# Side-chain changes in a minibinder against ribosome-binding factor A

The target is ribosome-binding factor A from the Terrabacteria group.

Target sequence: MSNMRSERVGQQMMQELMDIINNEVKDPRIGFLTITDVRVTSDLSQAKVFLTVLGSEKEREDTFKGLEKAKGFLKSEIGNRLSLRIVPELEFEYDESIEYGNKIEKMIQDLHKKD

Starting binder sequence: NKEEKEMLEEMIRKILAKVAKIYNLQVYIYKLAVKRGNKPTAAFHLFKVHFMGDLYDYYLRLYREVEAVN

This is the structural model for those sequences.
Amino acid sequence: MSNMRSERVGQQMMQELMDIINNEVKDPRIGFLTITDVRVTSDLSQAKVFLTVLGSEKEREDTFKGLEKAKGFLKSEIGNRLSLRIVPELEFEYDESIEYGNKIEKMIQDLHKKD
Amino acid sequence: NKEEKEMLEEMIRKILAKVAKIYNLQVYIYKLAVKRGNKPTAAFHLFKVHFMGDLYDYYLRLYREVEAVN
Repeated sequence: MSNMRSERVGQQMMQELMDIINNEVKDPRIGFLTITDVRVTSDLSQAKVFLTVLGSEKEREDTFKGLEKAKGFLKSEIGNRLSLRIVPELEFEYDESIEYGNKIEKMIQDLHKKD
Repeated sequence: NKEEKEMLEEMIRKILAKVAKIYNLQVYIYKLAVKRGNKPTAAFHLFKVHFMGDLYDYYLRLYREVEAVN
């Protein structure tokens, strides 16, 4: 029961956070980000927001600075939009997994050379 | 060797699953933006749909290359 609720909140947060960031956050440091997952604890106290940023490492860092500054606003808006009595604290984390292409290409190349 | 091949297949499979999840989210957000008449948001998420689709195709090609080893 609690796991299903926290998963549903996580899915709703993925959608709502992107909408809030697109339309309500006017911080130019926030670059081209994509939320890849939101994992919410079963008691709804904490939410880990995974994201990736298209661009340089500096653009990534600036995006995190902008998100950290906006954290209180984002938390408040999530509470309003989802009508939550307890609103999870947000923690932002970078997701490297979809950037593994070049590493994988090299591993495939190495696999061919080992025959 | 077969252990390295299987490890790489599993890695790519997990990436494909994640990319598909993100793709579907962008489609959902795109459709909502269209329904709301929010043209800039709709265009932005349509671009993300296209980008994620290309990324999926890219990783699928890498998966096929791994499958073909040996």

All structures here are computed, and their effects on binding are estimates that no experiment has tested.

## Isoleucine 29 to leucine, threonine 41 to serine

How does the binder fare with Leu29 in its first helix and Ser41 in its second?

Prediction: Predicted affinity is higher, and this variant becomes the working design. Leu29 keeps isoleucine's contact with target Met18 and also reaches Asp19, while Ser41 gives up a hydrogen bond to target Asn23. Elsewhere, the binder gains packing against target Thr36 and Ile98. It may sit more snugly overall, though neither change can be credited alone.

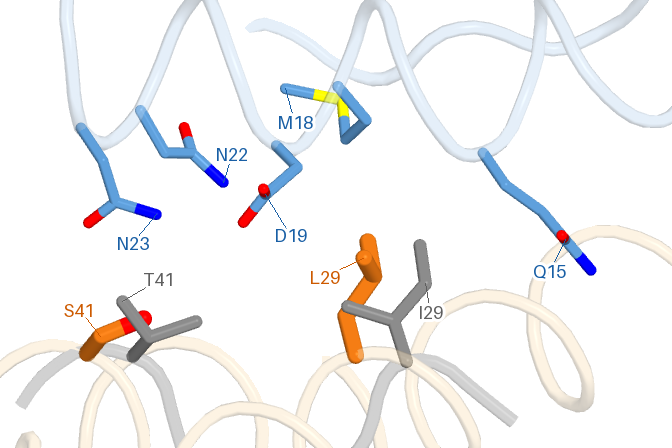
Isoleucine 29 to leucine and threonine 41 to serine, with old side chains gray, new ones orange, and target residues including Met18, Asp19 and Asn23 blue. These views use one predicted model apiece and draw its polar contacts as dashes; the discussion ignores those that don't recur across predictions.

## Tyrosine 28 to phenylalanine, leucine 55 to alanine

What follows from Phe28 in the binder's first helix and Ala55 in its second?

Prediction: The pair has lower predicted affinity and is set aside. Phe28 rests against target Gln15 as tyrosine does, but Ala55 loses leucine's hold on target Ile98. Binder Ile15 and Tyr59 also stop packing against that residue, which suggests that a small hydrophobic cluster loosens.

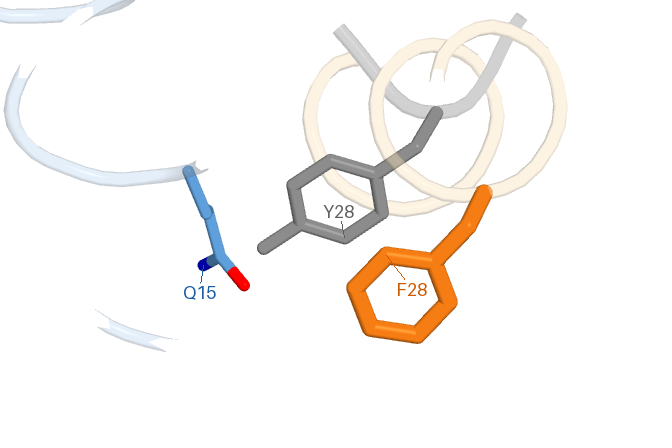
Tyrosine 28 to phenylalanine, beside target Gln15.

## Phenylalanine 44 to alanine, leucine 62 to methionine

What if the binder's second helix carries Ala44 and Met62?

Prediction: Predicted affinity is lower, so the working design stands. Met62 retains leucine's contacts with target Ile104, Glu105 and Ile108, whereas Ala44 loses the ring's packing against target Asn22 and Phe32. Either that lost surface or methionine's greater flexibility could be responsible.

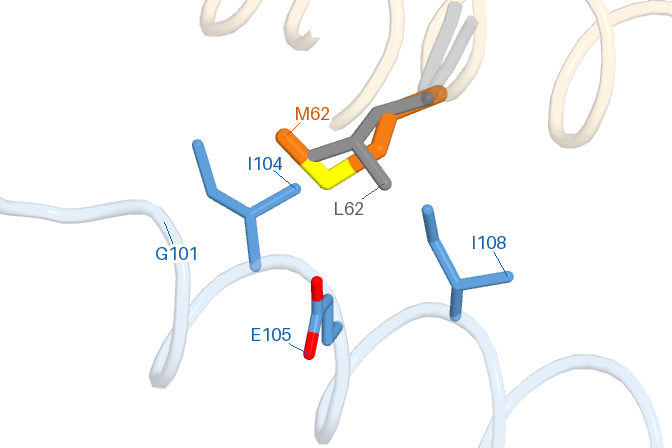
Leucine 62 to methionine, among target Ile104, Glu105 and Ile108.

## Lysine 5 to isoleucine, leucine 8 to asparagine

What do Ile5 and Asn8 do near the start of the binder's first helix?

Prediction: Predicted affinity is far lower, and both are dropped. In the working design, Lys5 touches target Leu111, and Leu8 nestles against target Ile104, Met107 and Ile108. The variant cannot be placed reliably on the target, but polar asparagine is plausibly a poor match for that greasy patch.

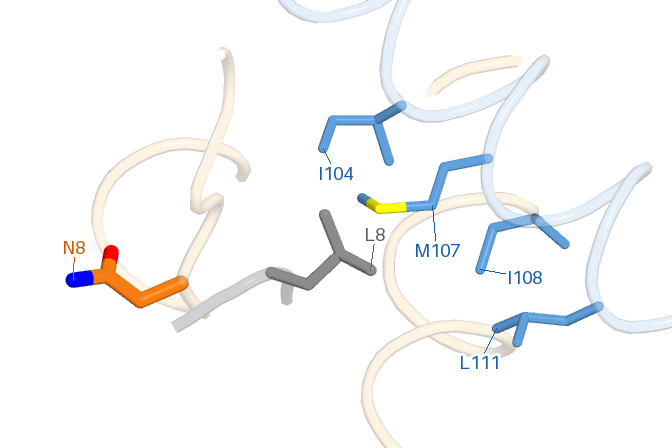
Leucine 8 to asparagine, with target Ile104, Met107, Ile108 and Leu111.

## Isoleucine 12 to serine, lysine 21 to tyrosine

How does the binder respond to Ser12 and Tyr21 in its first helix?

Prediction: This step gives much lower predicted affinity and is not kept. It removes Ile12, which lies against target Ile104, and Lys21, which touches target Met14 and forms a salt bridge with Asp37. The new contacts are too uncertain to describe, but losing both a hydrophobic contact and a charge pair is a likely cost.

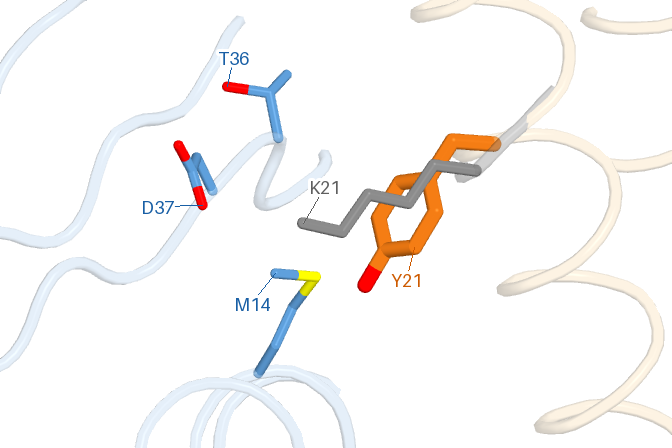
Lysine 21 to tyrosine, near target Met14, Thr36 and Asp37.

## Tyrosine 28 to threonine, arginine 36 to glutamate

What comes of Thr28 and Glu36, late in the binder's first helix?

Prediction: With predicted affinity lower, neither is retained. Thr28 only grazes target Gln15, where tyrosine packs. Glu36 loses arginine's salt bridge to target Asp19 and finds no stable partner. These losses may outweigh any relief from removing a positive charge near target Arg81.

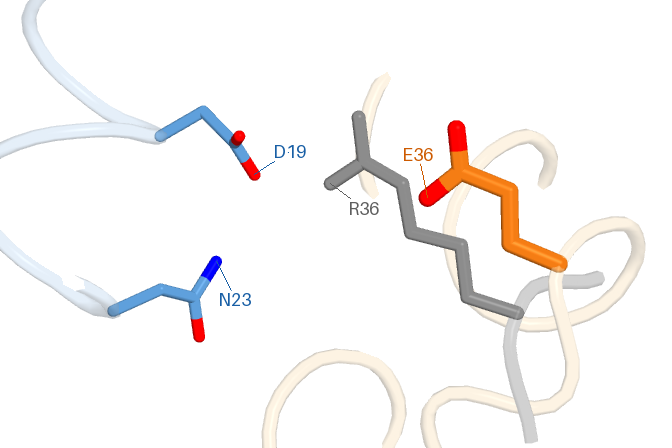
Arginine 36 to glutamate, with target Asp19 and Asn23.

## Isoleucine 22 to threonine, leucine 32 to arginine

Where do Thr22 and Arg32, both in the first helix, leave the binder?

Prediction: Predicted affinity is about the same, and the working design stays. Binder position 22 shifts its packing from target Thr36 to Thr34. Leu32 hardly reaches target Asp19, whereas Arg32 forms salt bridges with target Glu16 and Asp19. It also approaches target Arg81, whose like charge may offset the gain.

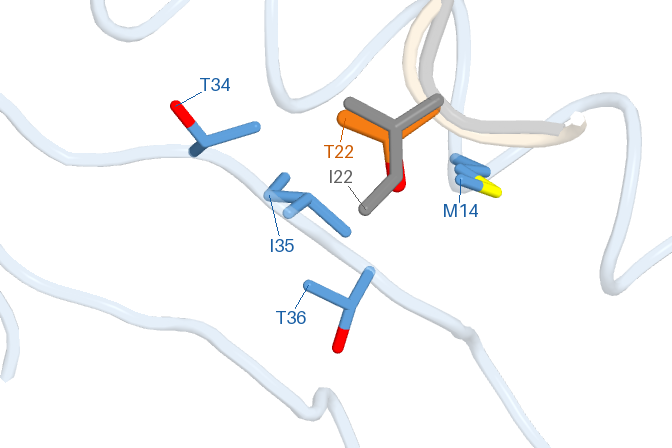
Isoleucine 22 to threonine, beside target Thr34, Ile35 and Thr36.

## Isoleucine 22 to tryptophan, tyrosine 59 to valine

What is the effect of Trp22 in the binder's first helix with Val59 in its second?

Prediction: Far lower predicted affinity rules the pair out. In the working design, Ile22 meets target Thr36, while Tyr59 hydrogen-bonds to the backbone of target Ile98, Tyr100 and Gly101 and packs against Ile104. Valine's side chain cannot make those bonds, and tryptophan may crowd the target strand. No dependable arrangement emerges to confirm either idea.

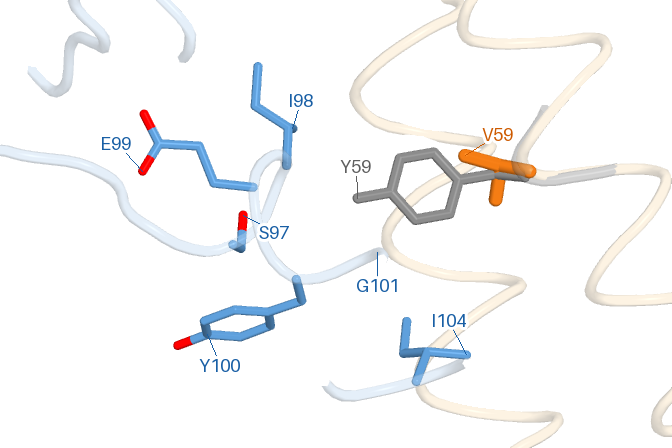
Tyrosine 59 to valine, with the variant overlaid on the earlier design's pose, near target Ile98, Tyr100 and Gly101.

## Leucine 8 to tyrosine, valine 69 to tyrosine

What happens with Tyr8 in the binder's first helix and Tyr69 in its tail?

Prediction: The variant is lower in predicted affinity and is discarded. Tyr69 keeps valine's contact with target Leu111, adds His112 and Asp115, and forms new hydrogen bonds. Tyr8 touches target Met107 and Leu111 but abandons Ile104 and Ile108. Leucine's fit against those isoleucines may matter more than extra contacts at the edge.

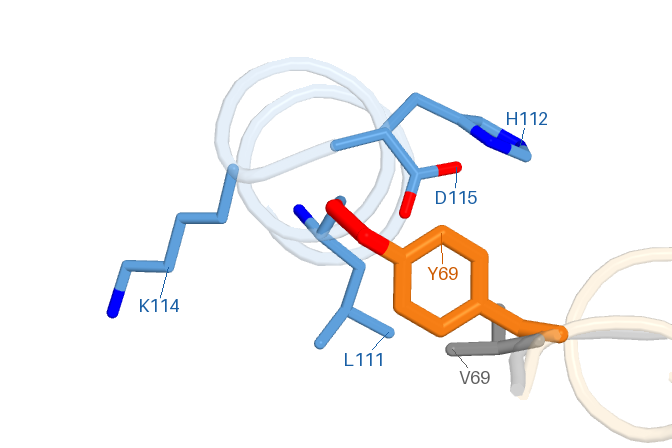
Valine 69 to tyrosine, with target Leu111, His112 and Asp115.

## Tyrosine 59 to tryptophan

How does Trp59 perform as a lone change in the binder's second helix?

Prediction: Predicted affinity is far lower, so Tyr59 stays. The variant has no trustworthy bound structure, but this step isolates the position. Tryptophan is bulkier and lacks the hydroxyl, so it probably cannot reproduce tyrosine's fit against the backbone of target Ile98, Tyr100 and Gly101.

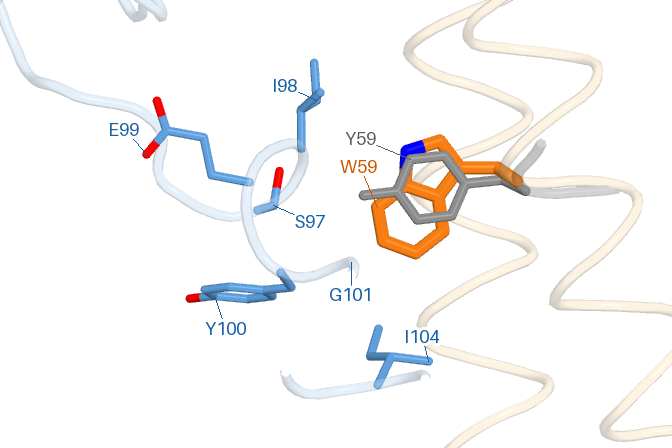
Tyrosine 59 to tryptophan, among target Ile98, Tyr100, Gly101 and Ile104.

## Isoleucine 22 to valine, glutamine 26 to histidine

What do Val22 and His26 do, a turn apart in the binder's first helix?

Prediction: Predicted affinity is far higher, and both enter the working design. Val22 touches target Thr34 as well as Thr36, and His26 settles against target Met18, which glutamine only brushes. Binder Phe44 also gains Met18, and binder Ser41 replaces His45 in hydrogen-bonding to target Asn22. The pair may seat the helices more closely, although some packing elsewhere is lost.

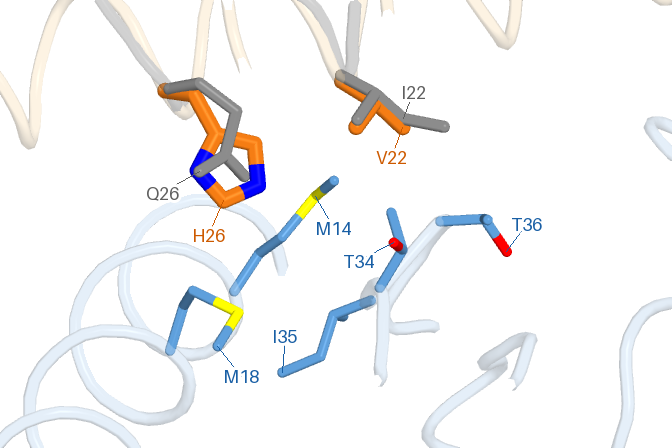
Isoleucine 22 to valine and glutamine 26 to histidine, with target Met18, Thr34 and Thr36.

## Lysine 21 to arginine

How does arginine compare with lysine at this spot in the binder's first helix?

Prediction: Predicted affinity is essentially unchanged, and Lys21 remains. Arg21 loses the packing against target Met14 and the salt bridge to Asp37, only skimming the strand. That charge pair therefore seems dispensable, though renewed packing of binder Tyr59 against target Ile98 may compensate.

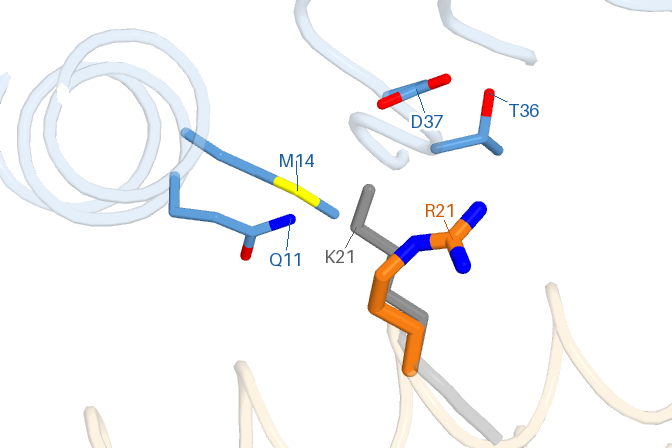
Lysine 21 to arginine, near target Met14, Thr36 and Asp37.

## Tyrosine 58 to isoleucine

What if the binder's second helix takes Ile58?

Prediction: There is little difference in predicted affinity, and the change is not adopted. Tyr58 packs against and hydrogen-bonds to target Gly101 and Glu105, while Ile58 makes no lasting contact. The contacts do not explain why this costs so little.

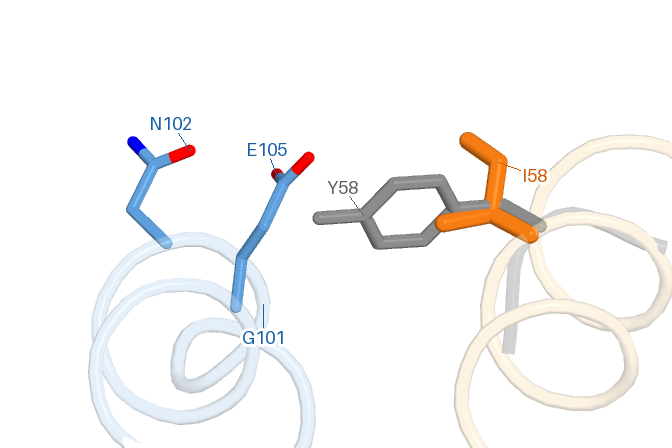
Tyrosine 58 to isoleucine, beside target Gly101, Asn102 and Glu105.

## Leucine 25 to glycine, leucine 29 to phenylalanine

What results from Gly25 and Phe29 on one face of the binder's first helix?

Prediction: Predicted affinity comes out lower, so both leucines stay. Leu25 covers target Met14, Gln15 and Met18, while glycine scarcely reaches Met18. Phe29 trades target Met18 for Gln15, Glu16 and Asp19, and binder Arg36 loses its salt bridge. Uncovering the methionines may be costly, as may glycine's tendency to destabilize helices.

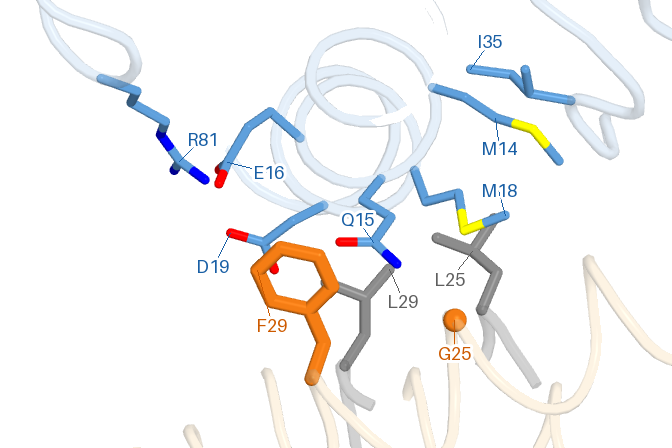
Leucine 25 to glycine and leucine 29 to phenylalanine, with target Met14, Gln15, Met18 and Asp19.

## Methionine 11 to isoleucine, phenylalanine 44 to lysine

How does the binder fare with Ile11 in its first helix and Lys44 in its second?

Prediction: Predicted affinity holds roughly level, leaving the working design as it is. Ile11 retains only a faint contact with target Ile104. Lys44 just brushes target Asn22, where phenylalanine covers Met18, Asn22 and Phe32. A new hydrogen bond from binder His26 to target Thr34 may help compensate, and the ring appears inessential here.

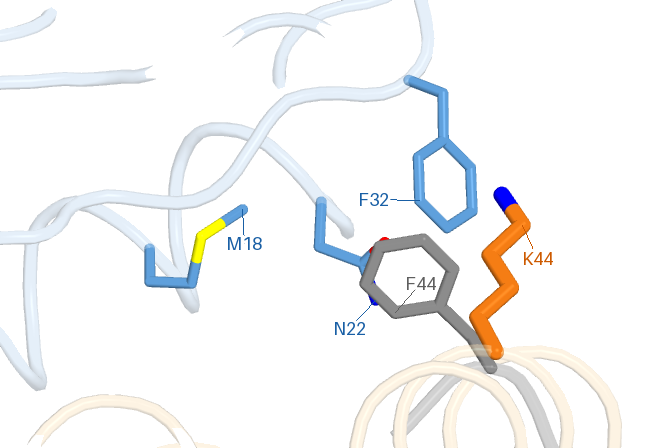
Phenylalanine 44 to lysine, near target Met18, Asn22 and Phe32.

## Lysine 48 to phenylalanine

What is the effect of Phe48 in the binder's second helix?

Prediction: The change gives higher predicted affinity and is carried forward. Lys48 touches target Phe32 and hydrogen-bonds to Thr34 and the Leu33 backbone. Phe48 gives up those bonds but packs against all of these residues and target Leu54, which binder Phe47 now reaches too. This largely nonpolar patch seems to suit a ring better than a charge.

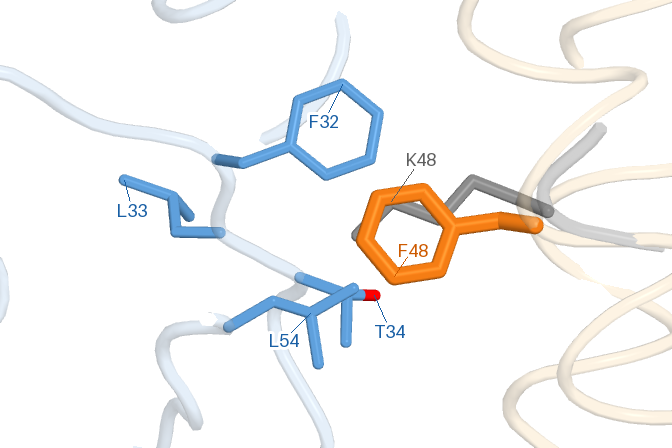
Lysine 48 to phenylalanine, with target Phe32, Leu33, Thr34 and Leu54.

## Isoleucine 15 to histidine, tyrosine 59 to asparagine

What follows from His15 in the binder's first helix and Asn59 in its second?

Prediction: Predicted affinity is lower, and neither is kept. His15 exchanges isoleucine's contact with target Tyr100 for Ile98 and a backbone hydrogen bond to Ser97. Asn59 loses tyrosine's backbone bonds and barely reaches target Ile104. Asparagine is probably too short, consistent with a need for tyrosine's particular shape, though His15 may contribute.

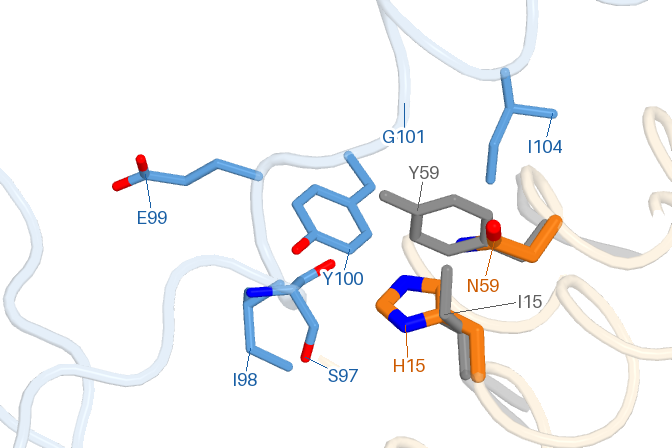
Isoleucine 15 to histidine and tyrosine 59 to asparagine, near target Ser97, Ile98, Tyr100 and Ile104.

## The resulting design and what the target wants

The best design in the series carries Val22, His26, Leu29, Ser41 and Phe48. Its predicted affinity is far higher than the starting binder's, and its interface is modeled with confidence.

Final binder sequence: NKEEKEMLEEMIRKILAKVAKVYNLHVYLYKLAVKRGNKPSAAFHLFFVHFMGDLYDYYLRLYREVEAVN

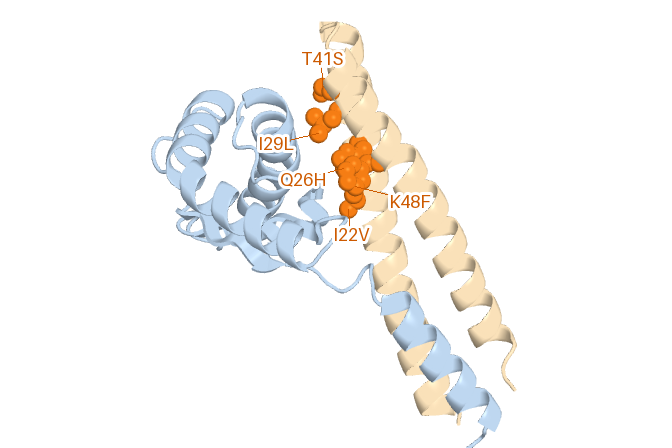
The whole final complex, with the target pale blue, the binder pale orange and side chains that differ from the start as orange spheres.

The predictions favor tyrosine at binder position 59, bonded to the backbone of target Ile98, Tyr100 and Gly101; every variant replacing it fares worse. They also favor phenylalanine over lysine at binder position 48, against target Phe32 and Leu54. Single changes support both preferences.

Paired changes point less directly to aliphatic side chains at binder positions 8, 12 and 62 around target Ile104, and to binder Leu55 against target Ile98. Around target Met18, Thr34 and Thr36, the favored binder combination is a compact Val22 with Leu25, His26 and Leu29. Nearby, binder Arg36 offers a positive charge to target Asp19.

Binder positions 11, 21, 44 and 58 each tolerate at least one substitution. The predictions argue against shrinking the central leucines or putting polar groups against target Ile104 and Ile108. Extra salt bridges and hydrogen bonds at the edge do not reliably raise predicted affinity, especially when hydrophobic packing is lost alongside them.